Fitting a minibinder to bacterial 7,8-dihydroneopterin aldolase

The chemical problem at this site on bacterial 7,8-dihydroneopterin aldolase was its mixed surface. Proline-rich loops and exposed aliphatic side chains lay alongside helices bearing both arginines and glutamates, so a binder had to cover nonpolar ground while accommodating charges of either sign. The starting point was a 66-residue minibinder, and a script chose edits to apply to the best version so far, called here the working design. All structures and effects on binding were computed, not measured.

Target sequence: MDWLLVKGLTTLSKVGCLPVEQRVPQPIEVDIALQLDLRDAAQTDSIKRALDYRQVCEVVRELLERNSYKLLETAAYDIAQQLLERFPQVQRVRVEVRKPHPPIPVPLQWAGVQVELSRHAAS

Starting binder sequence: YEDILEALASMKKNKYLREWAIRIIRFYLRYLKANKDEVRFAGMKLSKEEIKEFIKELEKLLKEFQ

Co-folded model of the target and the binder:
Amino acid sequence: MDWLLVKGLTTLSKVGCLPVEQRVPQPIEVDIALQLDLRDAAQTDSIKRALDYRQVCEVVRELLERNSYKLLETAAYDIAQQLLERFPQVQRVRVEVRKPHPPIPVPLQWAGVQVELSRHAAS
Amino acid sequence: YEDILEALASMKKNKYLREWAIRIIRFYLRYLKANKDEVRFAGMKLSKEEIKEFIKELEKLLKEFQ
Repeated sequence: MDWLLVKGLTTLSKVGCLPVEQRVPQPIEVDIALQLDLRDAAQTDSIKRALDYRQVCEVVRELLERNSYKLLETAAYDIAQQLLERFPQVQRVRVEVRKPHPPIPVPLQWAGVQVELSRHAAS
Repeated sequence: YEDILEALASMKKNKYLREWAIRIIRFYLRYLKANKDEVRFAGMKLSKEEIKEFIKELEKLLKEFQ
């Protein structure tokens, strides 16, 4: 099982239940793992036969910039769904979304969620 | 970006939100200073001149918080 990975993608997005979080874009970190067969791209050494991680990054960045979300869960599932819709060769998506600077008085590194969707999960 | 500055300024007197605003302002400054030419900021295209002005306003605001 092969995976394409994007780790630490950071964009500014309005995420959170506080009114100020809906007005002030904050740094949101995203890790993405896409399951697909990498052998054809590897055998041909051709970007035309590969899933281009730059396109993956652009889809995620545009989604988070154009939308606001109250919940990290909503953002994470929306990203996963959009990646499955945009890239038909992907069989399974794991998405982790993190707030590195959550607005709480307790010291922590980040708060986040990790979700997973598969193309054939619907039965 | 003027709405963002207004929202940041609105947190000045709230103990807990003030610290969050400072962290966000510091992130903005690092990001903008690393991308001094034309940059995309939260879905907005900022010109070199707009970046300079935004940095100036953020630095002013940060001083008011401290």

In the starting model, the binder's first helix ran along target Val20, Arg23, Val24 and Pro25. From its second helix, Trp20 lay among target Val20, Glu21, Val24, Gln26, His101 and Pro103 and hydrogen-bonded to the His101 backbone, while binder Phe27 and Tyr28 covered target Leu12. A strand and loop brought binder Arg40, Phe41 and Ala42 to the interface.

When the first trial introduced E6Q+Y16P+R40L, predicted binding was essentially unchanged. Binder Glu6 gave up its salt bridge to target Arg23, Pro16 lost the tyrosine's contact with target Pro105, and Leu40 only grazed target Arg61 and Glu65. The original arginine had paired with Glu65 but also sat near the like charge of Arg61, so its removal may have traded an attraction against a repulsion. The starting sequence remained the working design.

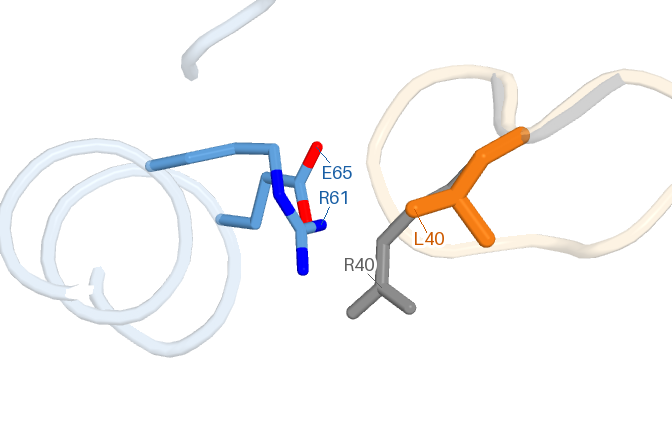
R40L beside target Arg61 and Glu65, with the old side chain gray, the new one orange and target residues blue. Each close-up shows one of several predicted models, with close polar atoms joined by dashes; the description keeps to bonds found in a majority of the models.

In trial 2, M11Y+I24V+A42Y was predicted to underperform the working design by a wide margin. Binder Tyr11 still met target Val20, but the shorter Val24 lost the isoleucine's contact with target Gln26. Tyr42 reached beyond target Leu12 and Pro25 to Lys14 and Glu65, while binder Asp3 and Glu6 lost their salt bridges to target Arg23. The added bulk may have shifted the binder, and the edits were dropped.

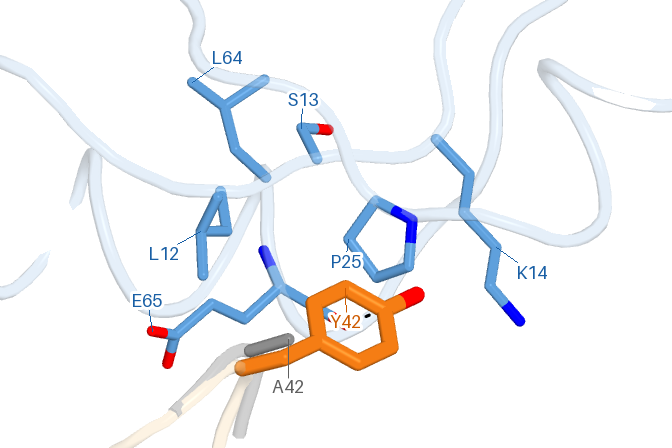
A42Y with target Leu12, Ser13, Lys14, Pro25, Leu64 and Glu65.

Under D3I+M11H+Y28H, in trial 3, computed binding was far worse. The complex could not be modelled reliably, leaving no new contacts to read. The edits removed an acid that had paired with target Arg23, put a polar ring where methionine had met target Val20, and replaced a tyrosine that had hydrogen-bonded to the target Pro25 backbone. Any of these could have been costly, and none was kept.

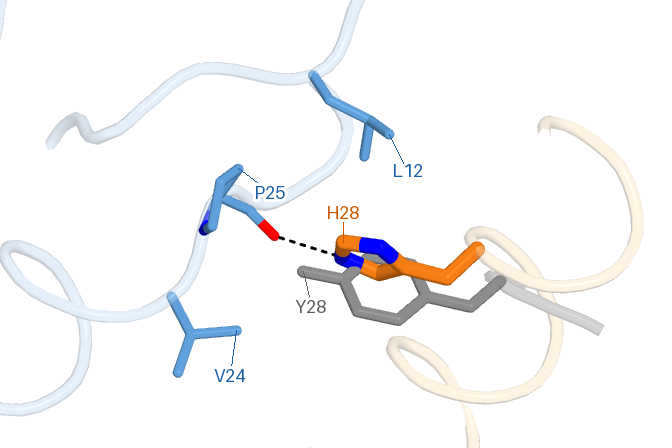
Y28H with target Leu12, Val24 and Pro25.

Carrying A7M+L8Y+R40H, the binder of trial 4 was expected to attach far less firmly. Its placement was again uncertain. Binder Ala7 and Leu8 had rested against target Arg23 and Val24, where larger side chains may not have fitted, and histidine was an unlikely substitute in the salt bridge to target Glu65. The working design stood.

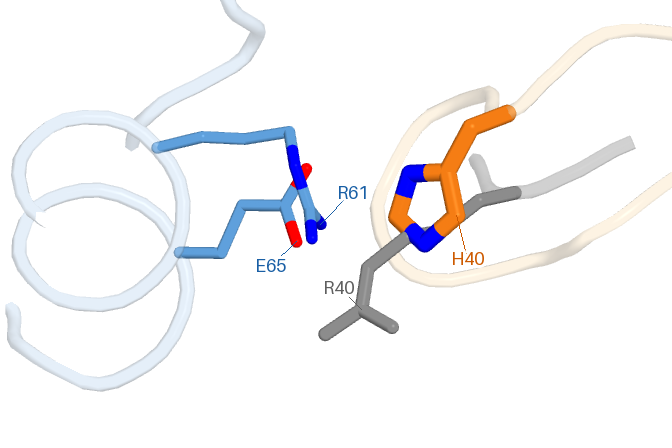
R40H with target Arg61 and Glu65.

With I4V+E6I+Y28D in place, in trial 5, the modelled binder plausibly bound far worse. Binder Val4 only brushed target Pro25, and the salt bridges from positions 3 and 6 to target Arg23 both disappeared. Asp28 scarcely reached target Leu12 and lost the hydrogen bond to the Pro25 backbone. A short carboxylate is a poor cover for leucine and cannot normally donate to a carbonyl, which probably contributed. The set was discarded.

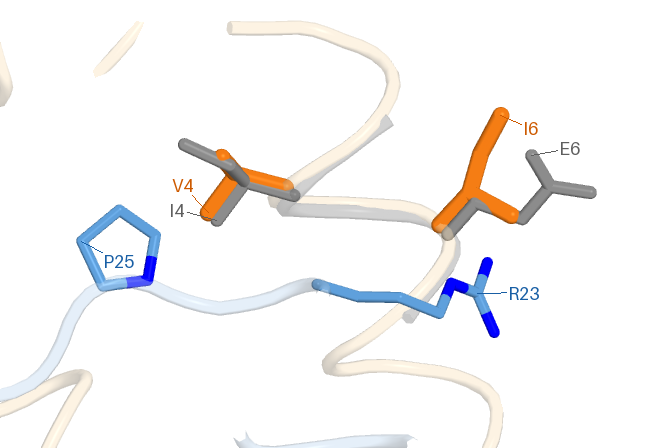
I4V and E6I with target Arg23 and Pro25.

In trial 6, M11F+I24E+F27P amounted to a large downgrade in predicted binding and was also discarded. No dependable arrangement emerged. Binder Phe27 had covered target Leu12 and Pro27, and proline would both remove that ring and strain the helix. The other edits put a charge where isoleucine had met target Gln26 and a rigid ring where methionine had met target Val20.

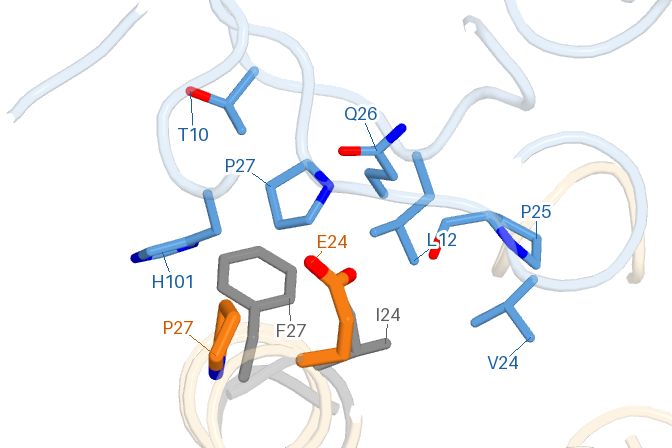
I24E and F27P with target Thr10, Leu12, Val24, Pro25, Gln26, Pro27 and His101.

When trial 7 introduced I4T+S10E+V39T, predicted binding improved. Binder Ile4 had simply leaned on target Pro25, whereas Thr4 touched both Val24 and Pro25 and hydrogen-bonded to the target Arg23 backbone. Threonine suits such an edge, offering a methyl to nonpolar neighbours and a hydroxyl to the main chain. Binder Glu10 formed a salt bridge with target Arg23 as Glu6 lost its own, and Thr39 stayed clear of the target. The credit could not be divided, and all three edits entered the working design.

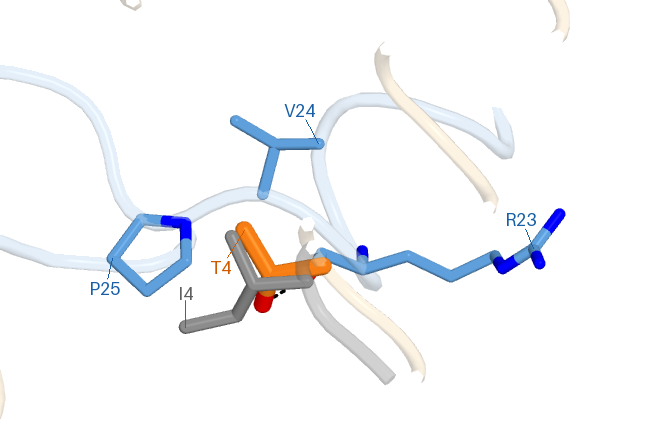
I4T with target Arg23, Val24 and Pro25.

In trial 8, Y28Q+Y31F+K45E was predicted to perform much like the working design. Binder Gln28 preserved both the contact with target Leu12 and the hydrogen bond to the Pro25 backbone, suggesting that an amide could stand in for the phenol. Phe31 newly met target Leu12, Glu45 remained off the interface, and binder Glu38 gained a salt bridge to target Arg61. With no clear benefit, the edits were not carried forward.

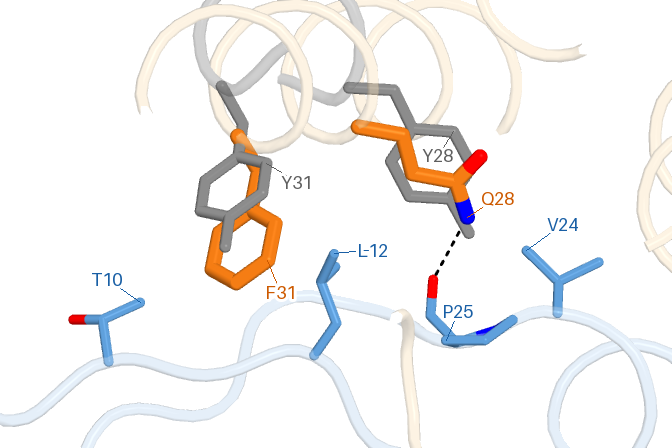
Y28Q and Y31F with target Thr10, Leu12, Val24 and Pro25.

Under D3N+A7Y+Y28F, in trial 9, computed binding was worse. Binder Phe28 lay against target Leu12 and Pro25 but had no hydroxyl for the backbone bond, and Asn3 lost the salt bridge to target Arg23. Tyr7 spread across target Arg23 and Val24 while binder Thr4 lost its contacts, as though the new ring had displaced it. The working design was unchanged.

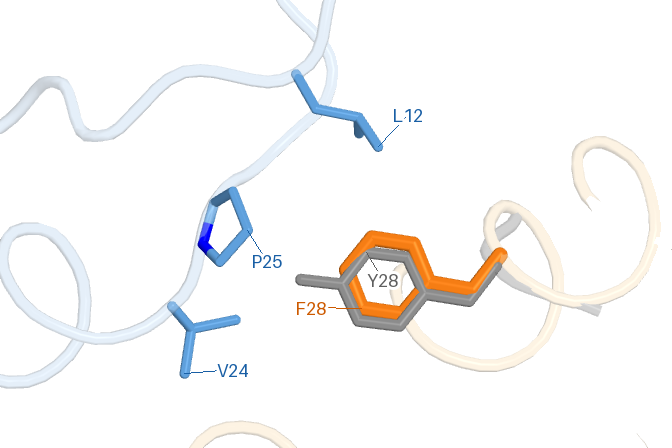
Y28F with target Leu12, Val24 and Pro25.

Carrying F27L+R40Y+A42L, the binder of trial 10 was expected to attach less firmly. Binder Leu27 kept target Pro27 and picked up His101 but let go of Leu12. Tyr40 abandoned the salt bridges that arginine by then made to target Glu58 and Glu65, and Leu42 reached only target Pro25, as alanine had. The losses apparently outweighed the gain, and the edits were dropped.

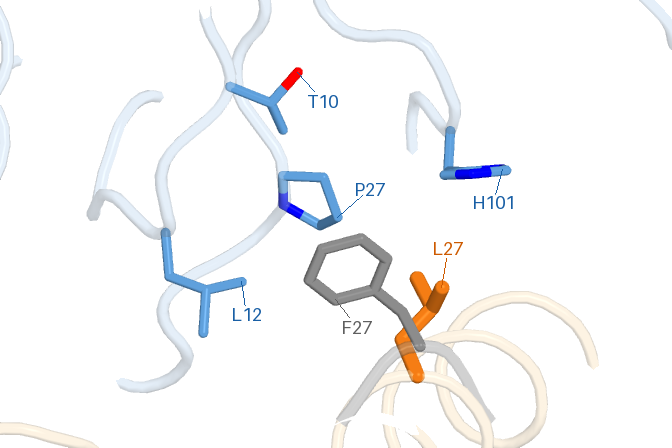
F27L with target Thr10, Leu12, Pro27 and His101.

With E10Q+L17R+R23A in place, in trial 11, the modelled binder plausibly bound far worse. Binder Gln10 reduced the salt bridge with target Arg23 to a hydrogen bond, although Glu6 resumed its pairing there. Binder Leu17 had nestled against target Leu18 and Pro103, whereas Arg17 hardly reached Leu18, a charged side chain presumably being ill suited to that nonpolar patch. Binder Ala23 retained the contact with target His101. The set was not kept.

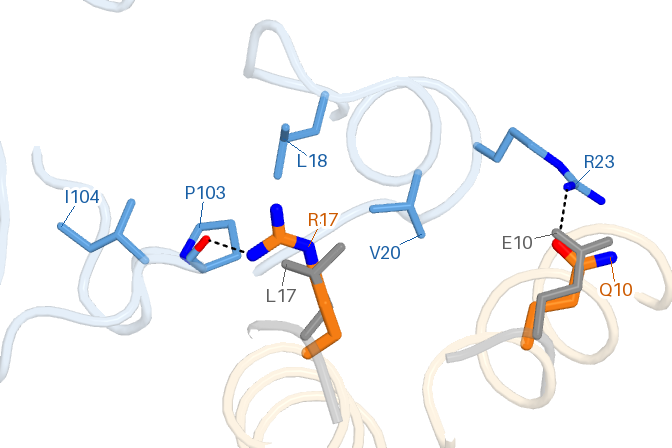
L17R and E10Q with target Leu18, Val20, Arg23, Pro103 and Ile104.

In trial 12, T4V+E38P+F41M amounted to a downgrade in predicted binding. Valine has nearly the shape of threonine without the hydroxyl, and binder Val4 lost the bond to the target Arg23 backbone and only skimmed Val24 and Pro25. That supported a role for the hydroxyl, though the other edits could have contributed. Met41 still met target Leu12, and Pro38 made no lasting contact. The working design stood.

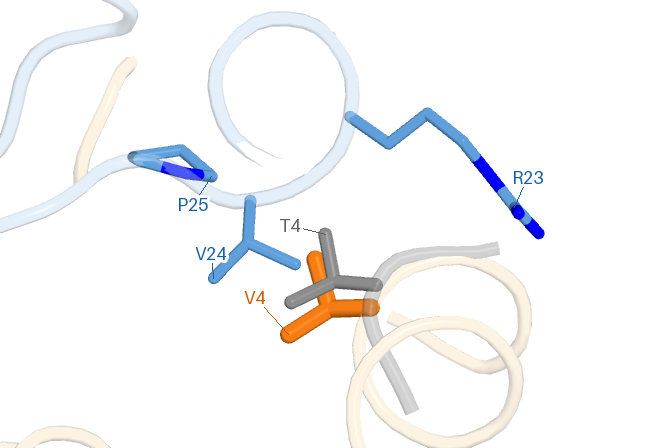
T4V with target Arg23, Val24 and Pro25.

When trial 13 introduced L8M+R40Y+A42H, predicted binding weakened. Binder Met8 held the leucine's contact with target Val24, but Tyr40 again forfeited the salt bridges to target Glu58 and Glu65. His42 extended to target Leu12, Lys14 and Glu65, much as tyrosine had, and the broader contact again accompanied a poorer result. These edits too were set aside.

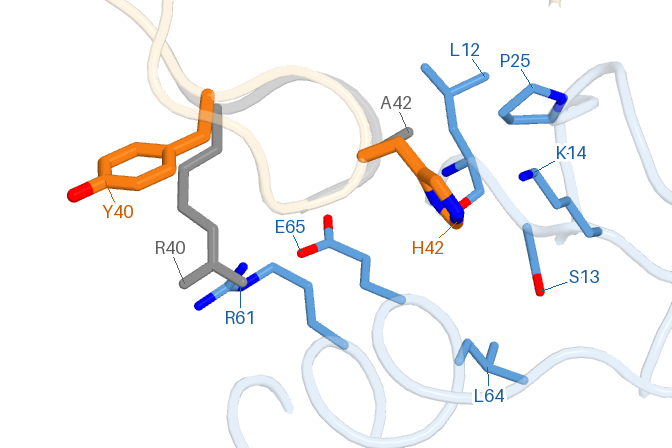
A42H and R40Y with target Leu12, Ser13, Lys14, Pro25, Arg61, Leu64 and Glu65.

In trial 14, E2H+Y16N+R23A was predicted to outperform the working design, and replaced it. Binder His2 stayed off the target, Asn16 largely withdrew from target Pro105, and Ala23 still touched target His101. Binder Ile24 gained target Pro27 and binder Phe27 gained target Thr10, perhaps as the second helix settled closer, but both contacts had also appeared in unsuccessful variants and did not really explain the gain. Since R23A recurred here, the loss in trial 11 more likely arose from E10Q or L17R.

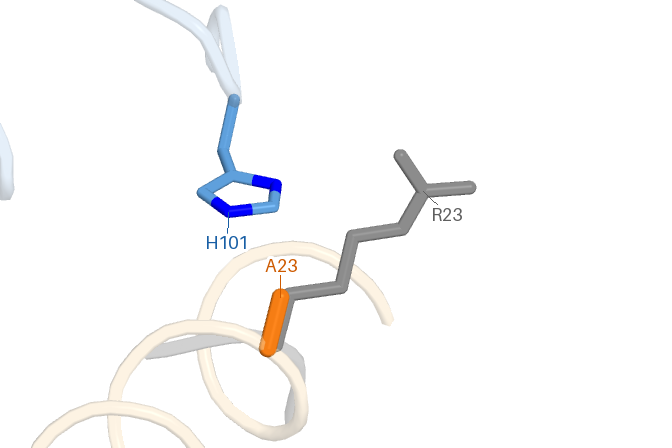
The binder's R23A edit with target His101.

Under L8K+Y28F+R40K, in trial 15, computed binding was far worse, and the binder could not be placed with confidence. Lys8 put a charge where leucine had met target Val24, and Phe28 again lacked a donor for the target Pro25 backbone. Lys40 kept the positive charge but lacked the broad guanidinium that had engaged target Glu58 and Glu65. The causes could not be separated, and no edit was kept.

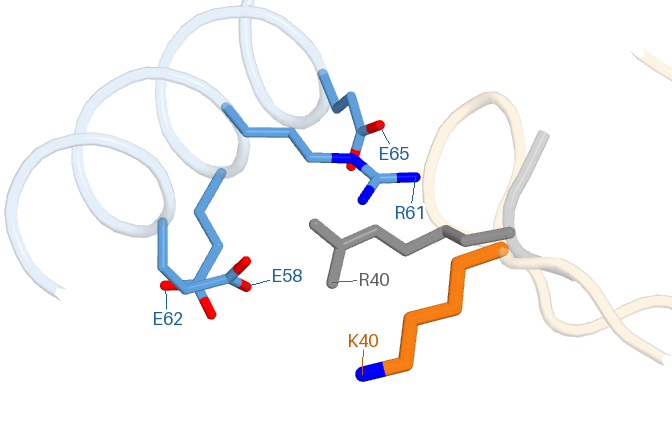
R40K, laid onto the earlier design's pose, with target Glu58, Arg61, Glu62 and Glu65.

Carrying M11I+Y31F+F41M, the binder of trial 16 was expected to attach less firmly. Binder Ile11 and Met41 maintained their contacts with target Val20 and Leu12 respectively, and Phe31 stayed away. Elsewhere binder Trp20 gained a hydrogen bond to target Gln26, but Thr4 lost its backbone bond and Leu17 left target Leu18 and Pro103. Branching at position 11 may have nudged the first helix and the following loop. The edits were dropped.

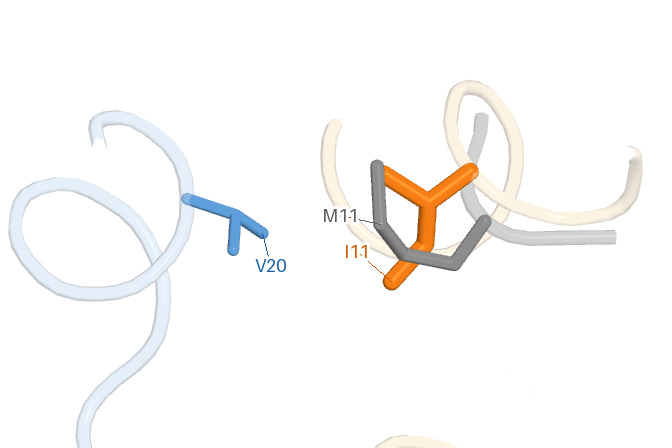
M11I with target Val20.

With F27E+K36R+E50D in place, in trial 17, the modelled binder plausibly bound worse. Binder Glu27 kept target Pro27 and hydrogen-bonded to His101 but uncovered target Thr10 and Leu12, and binder Ile24 lost target Pro27. Positions 36 and 50 lay off the interface, making the loss of the aromatic ring the likeliest cause. The working design was retained.

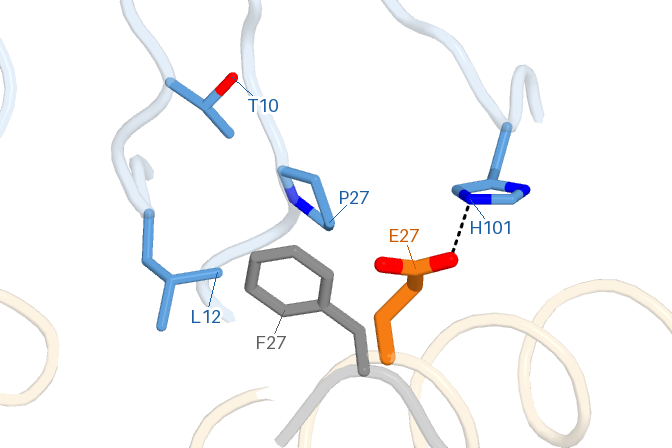
F27E with target Thr10, Leu12, Pro27 and His101.

The best design overall was therefore that of trial 14, carrying E2H+I4T+S10E+Y16N+R23A+V39T. It was predicted to bind far better than the start, with a confidently modelled interface.

Final binder sequence: YHDTLEALAEMKKNKNLREWAIAIIRFYLRYLKANKDETRFAGMKLSKEEIKEFIKELEKLLKEFQ

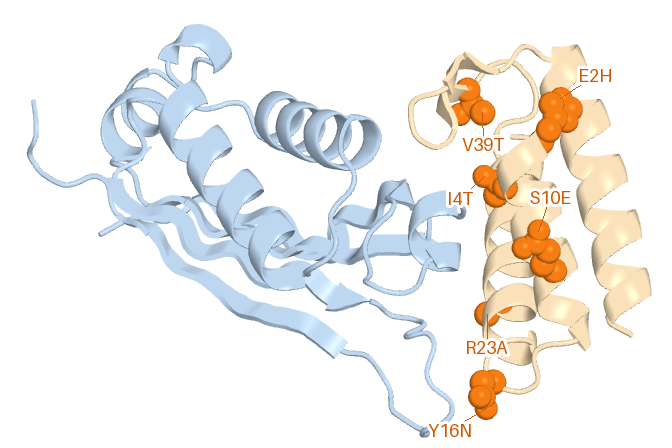
The whole final complex, with the target pale blue, the binder pale orange and side chains that differ from the start as orange spheres.

The predictions favored a nonpolar core secured by hydrogen bonds to the target's backbone, although grouped edits left each preference an inference. Binder Trp20, never varied, made the broadest contact and bonded to the target His101 backbone. Around it, the favored residues were Leu8 and Met11 against target Val24 and Val20, Leu17 against target Leu18 and Pro103, Ile24 against target Gln26 and Pro27, and phenylalanines at 27 and 41 over target Leu12. Position 4 did best with threonine for the target Arg23 backbone, and position 28 with tyrosine or glutamine as a donor to the target Pro25 backbone.

At the rim, the models favored binder Asp3 and Glu10 around target Arg23. Binder Arg40 suited target Glu58 and Glu65, though an early variant tolerated leucine there. The changes to avoid, by these predictions, were bulk in place of binder Ala7 or Ala42, charge at the nonpolar positions 8, 17, 24 and 27, and loss of the hydrogen-bond donors at 4 and 28.